# A nanobody interface with a sporulation protein

The target is a sporulation protein from Candidatus Egerieicola, or possibly one domain of it: MTEPKTMMPHQLILEEKSRLSLTGVTGILSFDEACAVVETTLGQLTVEGQHLHIQKSDVETGDLVMDGQVNALSYKPLKKGGDGLLTRLLK

The starting binder is a 123-residue nanobody: QVQLQESGGGLVQAGDSLRLSCAASGRTSRLKMMGWFRQAPGKEREFVAASGRETYYADSVKGRFTISRNNAKNTVYLQMNSLKPEDTAVYYCVADRRYLGIVVTKAELWAYWGQGTQVTVSS

Computed backbone of the complex, before any changes:
């Protein structure tokens, strides 16, 4: 059986600031009630909020759904080609 | 999907060493994380060790247990040295297709689980 859907597009849908649905999730780096750090195919997403809880985690599709009060969402690149060597050395 | 098969459990005496193996089969190309949990009678599952981008160990096993992987065989190993009676448990192999950072300790986030192998350490 071949590996399906290995390049799932990343989407983010926030409903009522309280339900966050993600696709294209490639890693869950940290998660607690106040802050989640998630790796996606398009970058690292930080979710800040209150009472954050995972409702669904599907490793095959890369779906992740969380509930709670979402206060902020921010992305940063996973890696940048132009300054990658220096950035990697500092980390 | 993915099946995990543990081996290497058994009965040993305190101070002995034991090596657990876990072979993954099925759709294994993209297993980013492999690791081990354990469960003693009457207790909750406890994180032991994980291998991915980084290597993680529970404090109770640091310095005594070593996790390693053979990616060509899709196999993870747990070398357990200086075993103590409190290491007695069923040991479960775990795996995931996502990177798991410090959340490796959260049993509910691991997608794939083996059936477990019993390790018993007598005094």
């Amino acid at each position: 059986m071949t590996e399906p859907k290995t390049m799932m597009p990343h989407q983010l849908i926030l409903e009522e600031k309280s339900r966050l649905s993600l696709t294209g999730v490639t890693g869950i780096l940290s998660f607690d009630e106040a802050c989640a750090v998630v790796e996606t195919t398009l970058g690292q997403l930080t979710v800040e909020g209150q009472h954050l809880h995972i409702q669904k985690s599907d490793v095959e599709t890369g779906d992740l759904v969380m509930d709670g009060q979402v206060n902020a969402l921010s992305y940063k690149p996973l890696k940048k080609g132009g300054d990658g060597l220096l950035t990697r050395l500092l980390k | 999907q993915v099946q995990l098969q543990e081996s290497g459990g058994g009965l040993v005496q305190a101070g002995d060493s034991l090596r657990l193996s876990c072979a993954a089969s099925g759709r294994t190309s993209r297993l980013k994380m492999m690791g081990w949990f354990r469960q003693a009678p009457g207790k909750e599952r406890e994180f032991v060790a994980a291998s991915g981008r980084e290597t993680y160990y529970a404090d109770s096993v640091k310095g005594r247990f070593t996790i390693s992987r053979n990616n060509a065989k899709n196999t993870v190993y747990l070398q357990m040295n200086s075993l103590k009676p409190e290491d007695t448990a069923v040991y479960y192999c775990v795996a995931d297709r996502r990177y798991l950072g410090i959340v490796v300790t959260k049993a509910e986030l691991w997608a794939y689980w083996g059936q477990g192998t019993q390790v018993t350490v007598s005094s």

Numbering runs sequentially along each chain and follows no antibody scheme. The structures and binding outcomes are all predictions, with no experimental measurements behind them.

## The site

Binder CDR3 lies along the target strand spanning T26 to F31, paired with it through the backbone of binder Y99, G101 and I102. Nearby, the target offers the hydrophobic side chains of I28, F31, I54 and V59. Its acidic E3, E39 and E60 form salt bridges with binder arginines. Each variant is built on, and compared with, the best design so far, called the parent.

## The paired strand and its flanks

For the R98S/L100S variant, predicted binding strength shrinks sharply. In the parent, binder R98 rests against target T26 and V59 and hydrogen bonds to target S57, while binder L100 only grazes target I28. The variant has no reliable pose. Serine is probably too short to replace the arginine, but either mutation could be responsible.

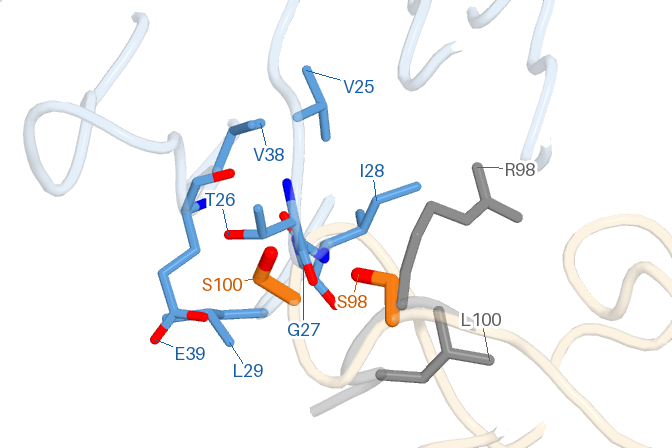
R98S/L100S overlaid on the parent's pose near target V25 to L29, V38 and E39, with old side chains gray, new ones orange and target residues blue. The close-ups each come from a single predicted structure, whose polar contacts are dashed; the text follows the consensus of the predictions, so the two can differ.

Introduced into the binder, R98S/Y112F gives a predicted affinity that is severely compromised. Besides shortening binder residue 98, it removes the hydroxyl from Y112, which hydrogen bonds to target E60 and lies against V59. No dependable pose emerges. Sharing R98S with the previous variant casts suspicion on that mutation without isolating it.

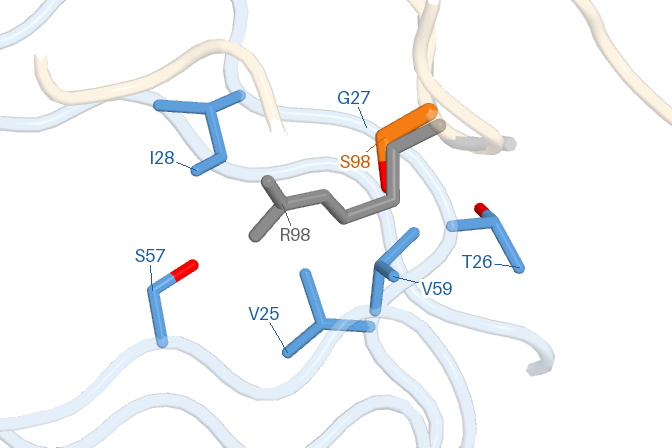
R98S overlaid on the parent's pose beside target V25 to I28, S57 and V59.

R53K in CDR2, compared with the parent, produces looser predicted binding. Binder R53 forms a salt bridge with target E39, and with lysine the complex cannot be placed with confidence. Both residues are positive, so arginine's greater reach and broad hydrogen-bonding end may matter beyond charge alone.

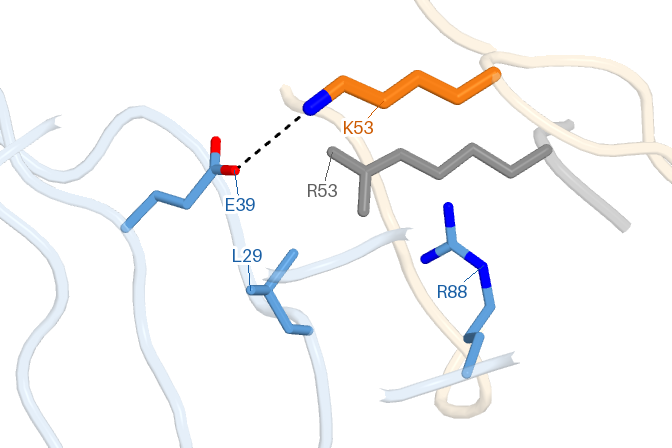
R53K with target L29, E39 and R88.

Should L109P be made, recognition of the target is expected to deteriorate greatly. Binder L109 sits against target I54, whereas the proline variant finds no convincing pose. Proline has less reach and restricts the backbone, so it may both give up the hydrophobic contact and distort CDR3.

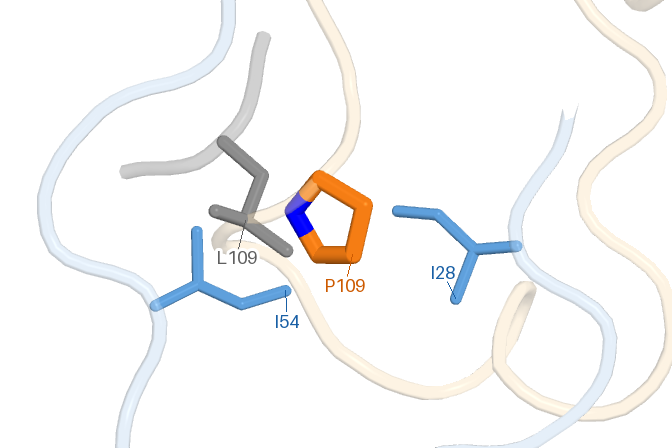
L109P with target I28 and I54.

Per the model, R98K/Y99G probably lowers affinity by a wide margin, and the pose becomes uncertain. Lysine keeps the charge of binder R98 but may not reproduce its contacts with target T26, S57 and V59. Binder Y99 pairs with target T26 and I28 through its backbone. Glycine retains those atoms, though its flexibility could loosen the strand.

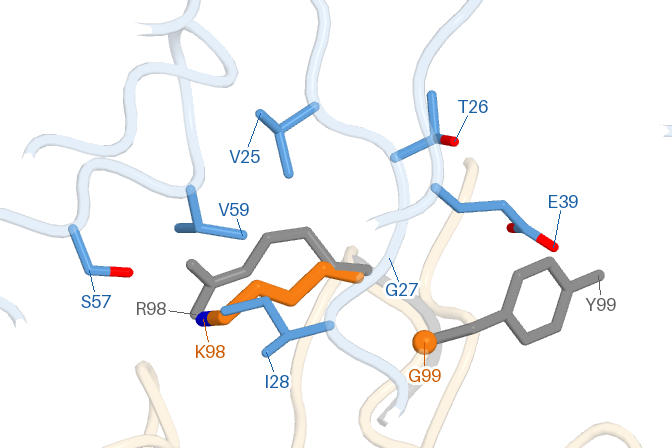
R98K/Y99G overlaid on the parent's pose among target V25 to I28, E39, S57 and V59.

## CDR3 and the hydrophobic surface

The R97Y/V103D variant is predicted to associate far less readily than the parent, with no trustworthy pose. Binder R97 forms salt bridges with target E3 and E60, and binder V103 covers target I28, S30 and F31. Tyrosine cannot keep the salt bridges, and aspartate brings charge to a largely nonpolar patch. The cost of burying that charge is a plausible cause, although the mutations are not separated.

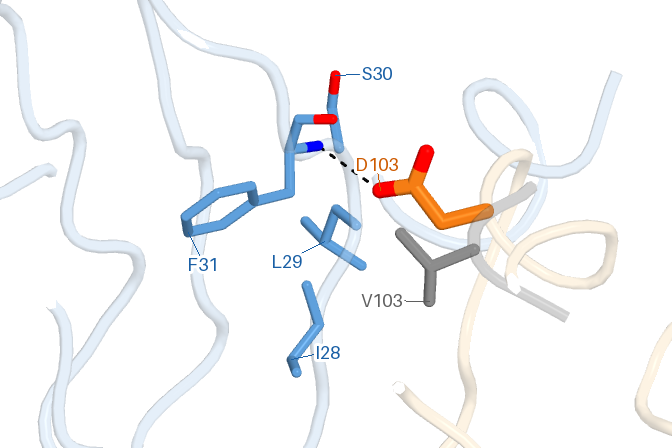
V103D facing target I28 to F31.

For the L109F variant, predicted binding strength grows. Where binder L109 reaches only target I54, phenylalanine also meets I28 and F31. Binder K106 gains a hydrogen bond to the target F31 backbone as well. The larger ring appears to fill the hydrophobic patch more completely, and this single mutation is carried forward in the new parent.

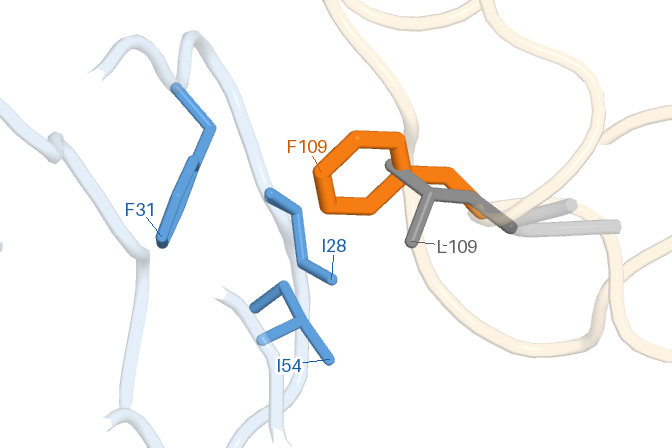
L109F with target I28, F31 and I54.

Introduced into this parent, R98E/I102E gives a modelled affinity that is badly compromised, and no credible pose. Binder R98 loses its long, positive side chain beside target T26, S57 and V59. Binder I102, which pairs with the target L29 backbone and leans on S30, also turns acidic. Repulsion from an already acidic site may contribute.

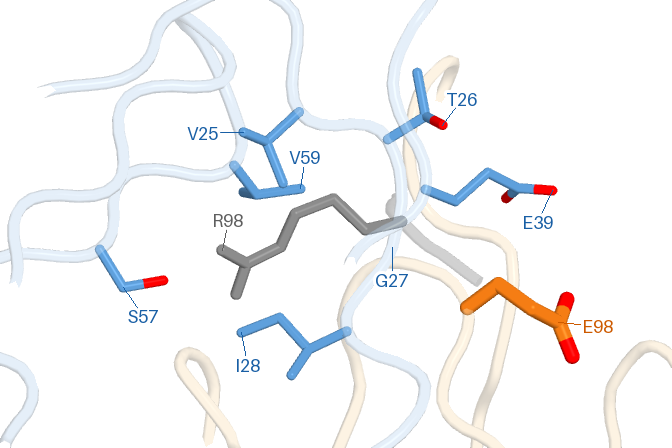
R98E with target V25 to I28, E39, S57 and V59.

R97I/R98W, compared with the parent, produces tighter predicted binding. Binder I97 gives up the salt bridge to target E60 but packs against V59 and E60, and binder R30 now forms a salt bridge to E60.

Binder W98 replaces arginine's hydrogen bond to target S57 with bonds to the backbone of target V25 and V59. It nestles among target V25 to I28, S57, V59, G62 and D63. This pocket seems to suit a broad ring with a hydrogen-bond donor, although the gain belongs to the pair. Both mutations enter the parent.

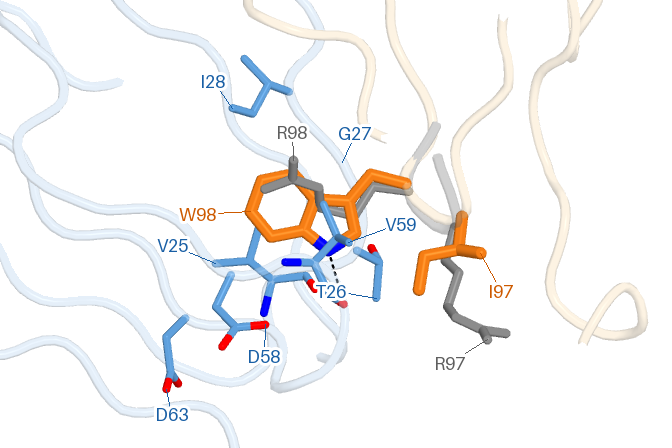
R97I/R98W among target V25 to I28, D58, V59 and D63.

## Around target V59 and E60

Should R30S/L100G be made, recognition is predicted to deteriorate sharply, leaving the pose unresolved. Serine cannot maintain the salt bridge from binder R30 to target E60. Binder L100 hardly meets target I28, but glycine there could make the paired strand too flexible.

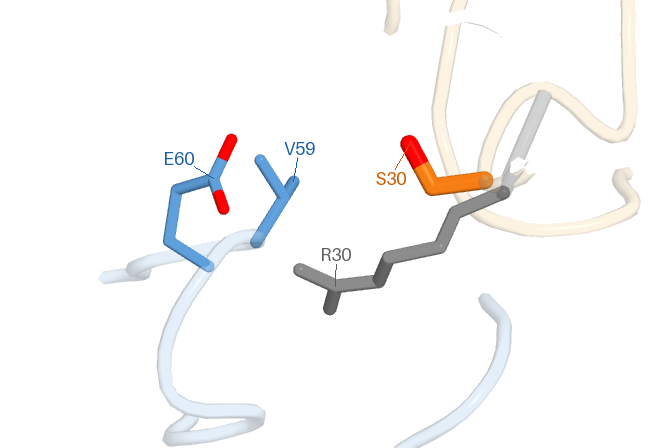
R30S overlaid on the parent's pose near target V59 and E60.

Per the model, R53K/Y112W probably lowers affinity substantially. The mutations alter the salt bridge from binder R53 to target E39 and the hydrogen bond from binder Y112 to target E60, and no reliable pose results. R53K is unfavorable alone in an earlier parent, so the cost of the bulkier tryptophan remains unclear.

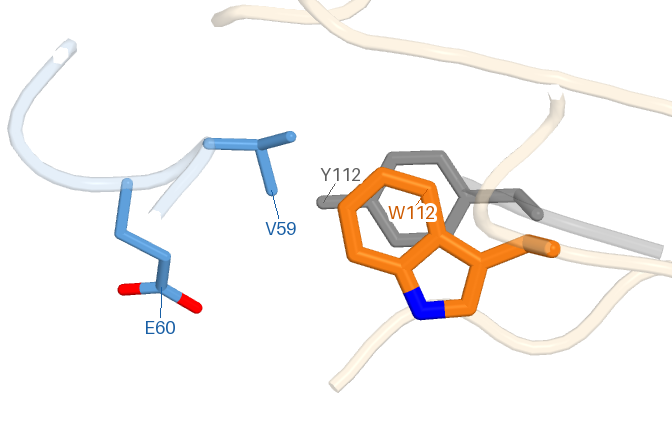
Y112W beside target V59 and E60.

The A111L variant is expected to associate much less readily than the parent. Binder residue 111 lies against target V59 as either alanine or leucine, so the contacts do not explain the loss. Crowding by the larger side chain is one possibility.

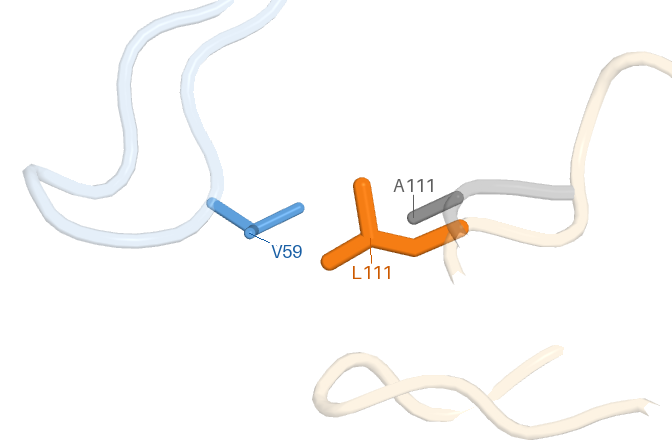
A111L beside target V59.

For the I102L/Y112H variant, predicted binding strength shrinks greatly. Binder L102 keeps the backbone bond to target L29 but loses isoleucine's packing on target S30. Binder H112 makes no lasting contact, where tyrosine bonded to target E60. Histidine may be too short, and leucine lacks the beta-branching that favors strands, but their effects cannot be separated.

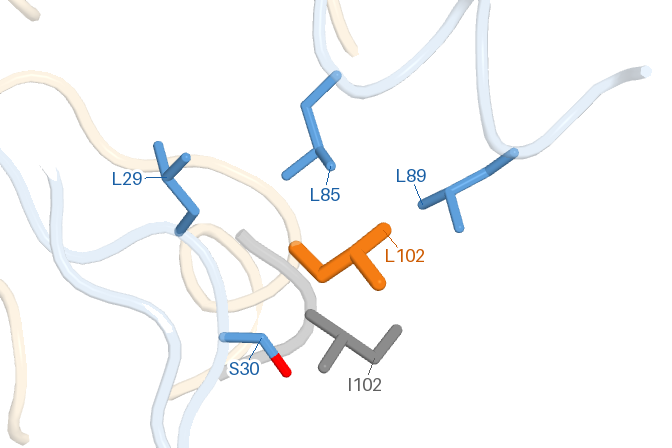
I102L with target L29, S30, L85 and L89.

Introduced into the binder, I97T/G101R gives a computed affinity that is heavily compromised, with no well-defined pose. Threonine offers less nonpolar surface than binder I97 to target V59 and E60. Binder G101 pairs with the target I28 backbone, and that close approach may leave no room for arginine.

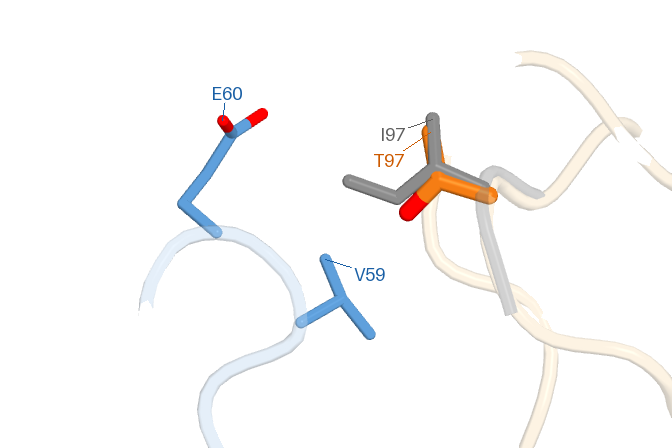
I97T overlaid on the parent's pose beside target V59 and E60.

## The strand edge and CDR1

Y99S, compared with the parent, produces roughly equivalent predicted binding. Binder S99 keeps the backbone bonds to target T26 and I28 and adds a hydrogen bond to target E39. The ring therefore seems dispensable at a position that works mainly through its backbone. The parent keeps Y99.

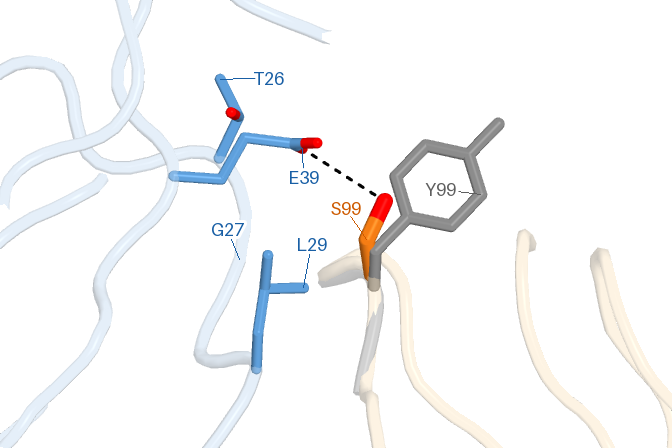
Y99S with target T26, G27, L29 and E39.

Should D96S/W98F be made, recognition is expected to deteriorate. Binder D96 only brushes target V59, and serine makes no stable contact. Binder F98 still touches target V25, T26, I28 and G62, but loses tryptophan's backbone hydrogen bonds and its remaining packing. The links from binder R30 and Y112 to target E60 also disappear. This fits a pocket that prefers the full indole, though D96S may contribute.

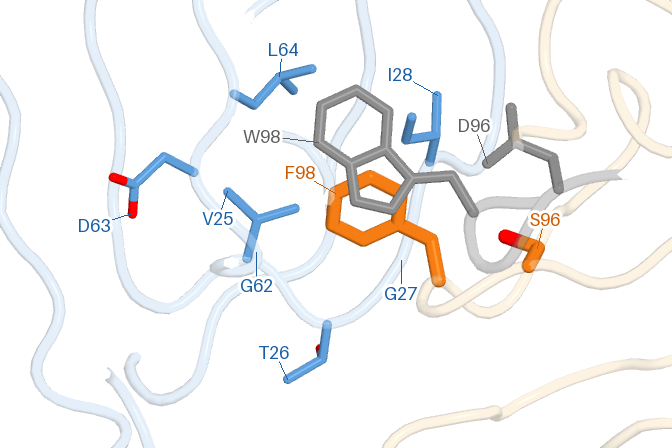
D96S/W98F with target V25 to I28 and G62 to L64.

Per the model, R27W/Y99R probably boosts affinity. Binder R27 has no steady contact in this parent, whereas W27 lies against target E3, P4 and E60. Binder R99 preserves the strand pairing and packs against target E39, where a positive charge may be welcome.

The backbones of binder T28 and S29 gain hydrogen bonds to target E3, and that of binder Q1 gains one to E60, while binder R30 loses its E60 salt bridge. CDR1 appears to settle against the target's N-terminus. Neither mutation can be credited alone, and both are carried forward.

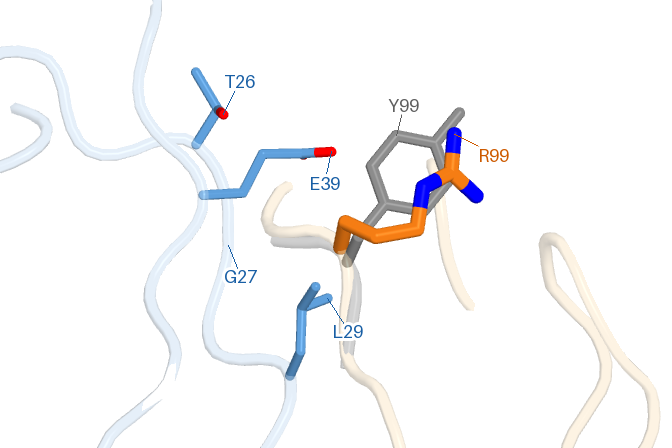
Y99R with target T26, G27, L29 and E39.

The G26Y/Y112E variant is predicted to associate far less readily than this parent and lacks a dependable pose. Binder G26 only skims target E3, and a ring there may disturb CDR1. Binder Y112 rests on target V59 and bonds to E60, so glutamate would replace a hydrogen-bond donor with a repelling charge.

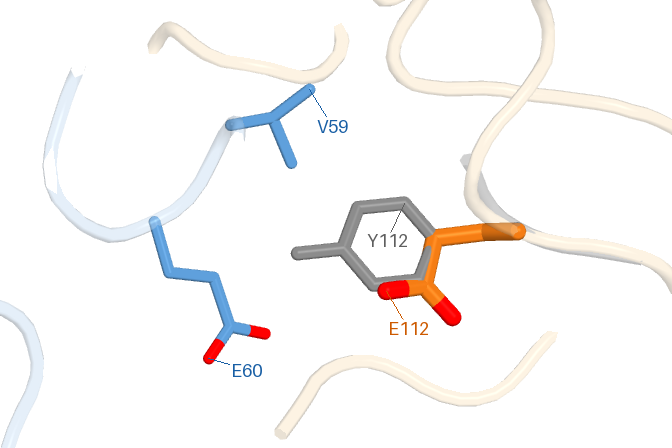
Y112E overlaid on the parent's pose near target V59 and E60.

For the R30T/L100T variant, predicted binding strength shrinks steeply, and the pose is again uncertain. Binder R30 now packs on target E3 and bonds to it through its own backbone, and threonine may be too short to keep that packing. Binder L100 scarcely touches target I28, yet every variant replacing it fares poorly. It may support the loop, although it is never mutated alone.

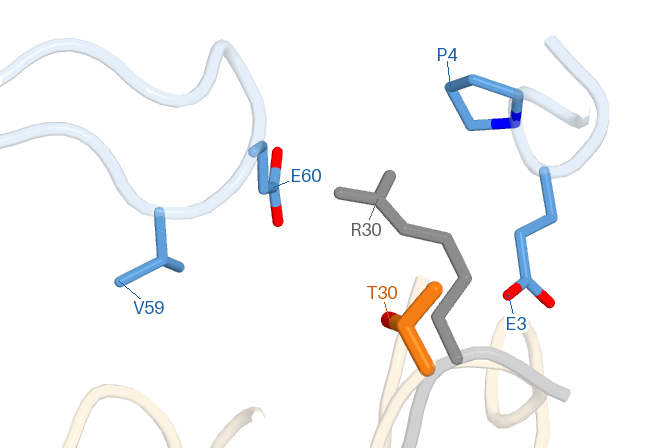
R30T overlaid on the parent's pose near target E3, P4, V59 and E60.

## The resulting complex

The best design overall carries R27W/R97I/R98W/Y99R/L109F. It is predicted to bind far better than the starting nanobody, with a confidently modelled interface.

Its sequence is: QVQLQESGGGLVQAGDSLRLSCAASGWTSRLKMMGWFRQAPGKEREFVAASGRETYYADSVKGRFTISRNNAKNTVYLQMNSLKPEDTAVYYCVADIWRLGIVVTKAEFWAYWGQGTQVTVSS

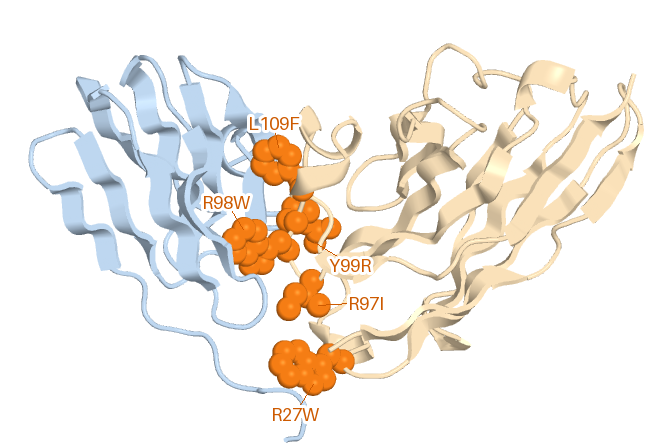
The whole final complex, with the target pale blue, the binder pale orange and side chains that differ from the start as orange spheres.

## What the target wants from a binder

The predictions favor a CDR3 that pairs its backbone, at residues 99, 101 and 102, with target T26, I28 and L29. Binder position 99 accepts tyrosine, serine or arginine, while G101 and I102 are best retained.

Large rings are favored on either side of this strand. Binder W98, accompanied by I97, fills the pocket between target V25 to I28 and V59 to D63 while hydrogen bonding to its backbone. Binder F109 covers target I28, F31 and I54, with V103 alongside. At the acidic margin, the predictions favor binder R53 against target E39, Y112 against target E60, and W27 with R30 near the target's N-terminus.

The clearest things to avoid, each predicted to weaken binding on its own, are lysine at binder position 53, proline at 109 and leucine at 111. Paired mutations also argue, less directly, against adding acidic residues at the interface, using smaller side chains at 98, or replacing R30, L100 or Y112.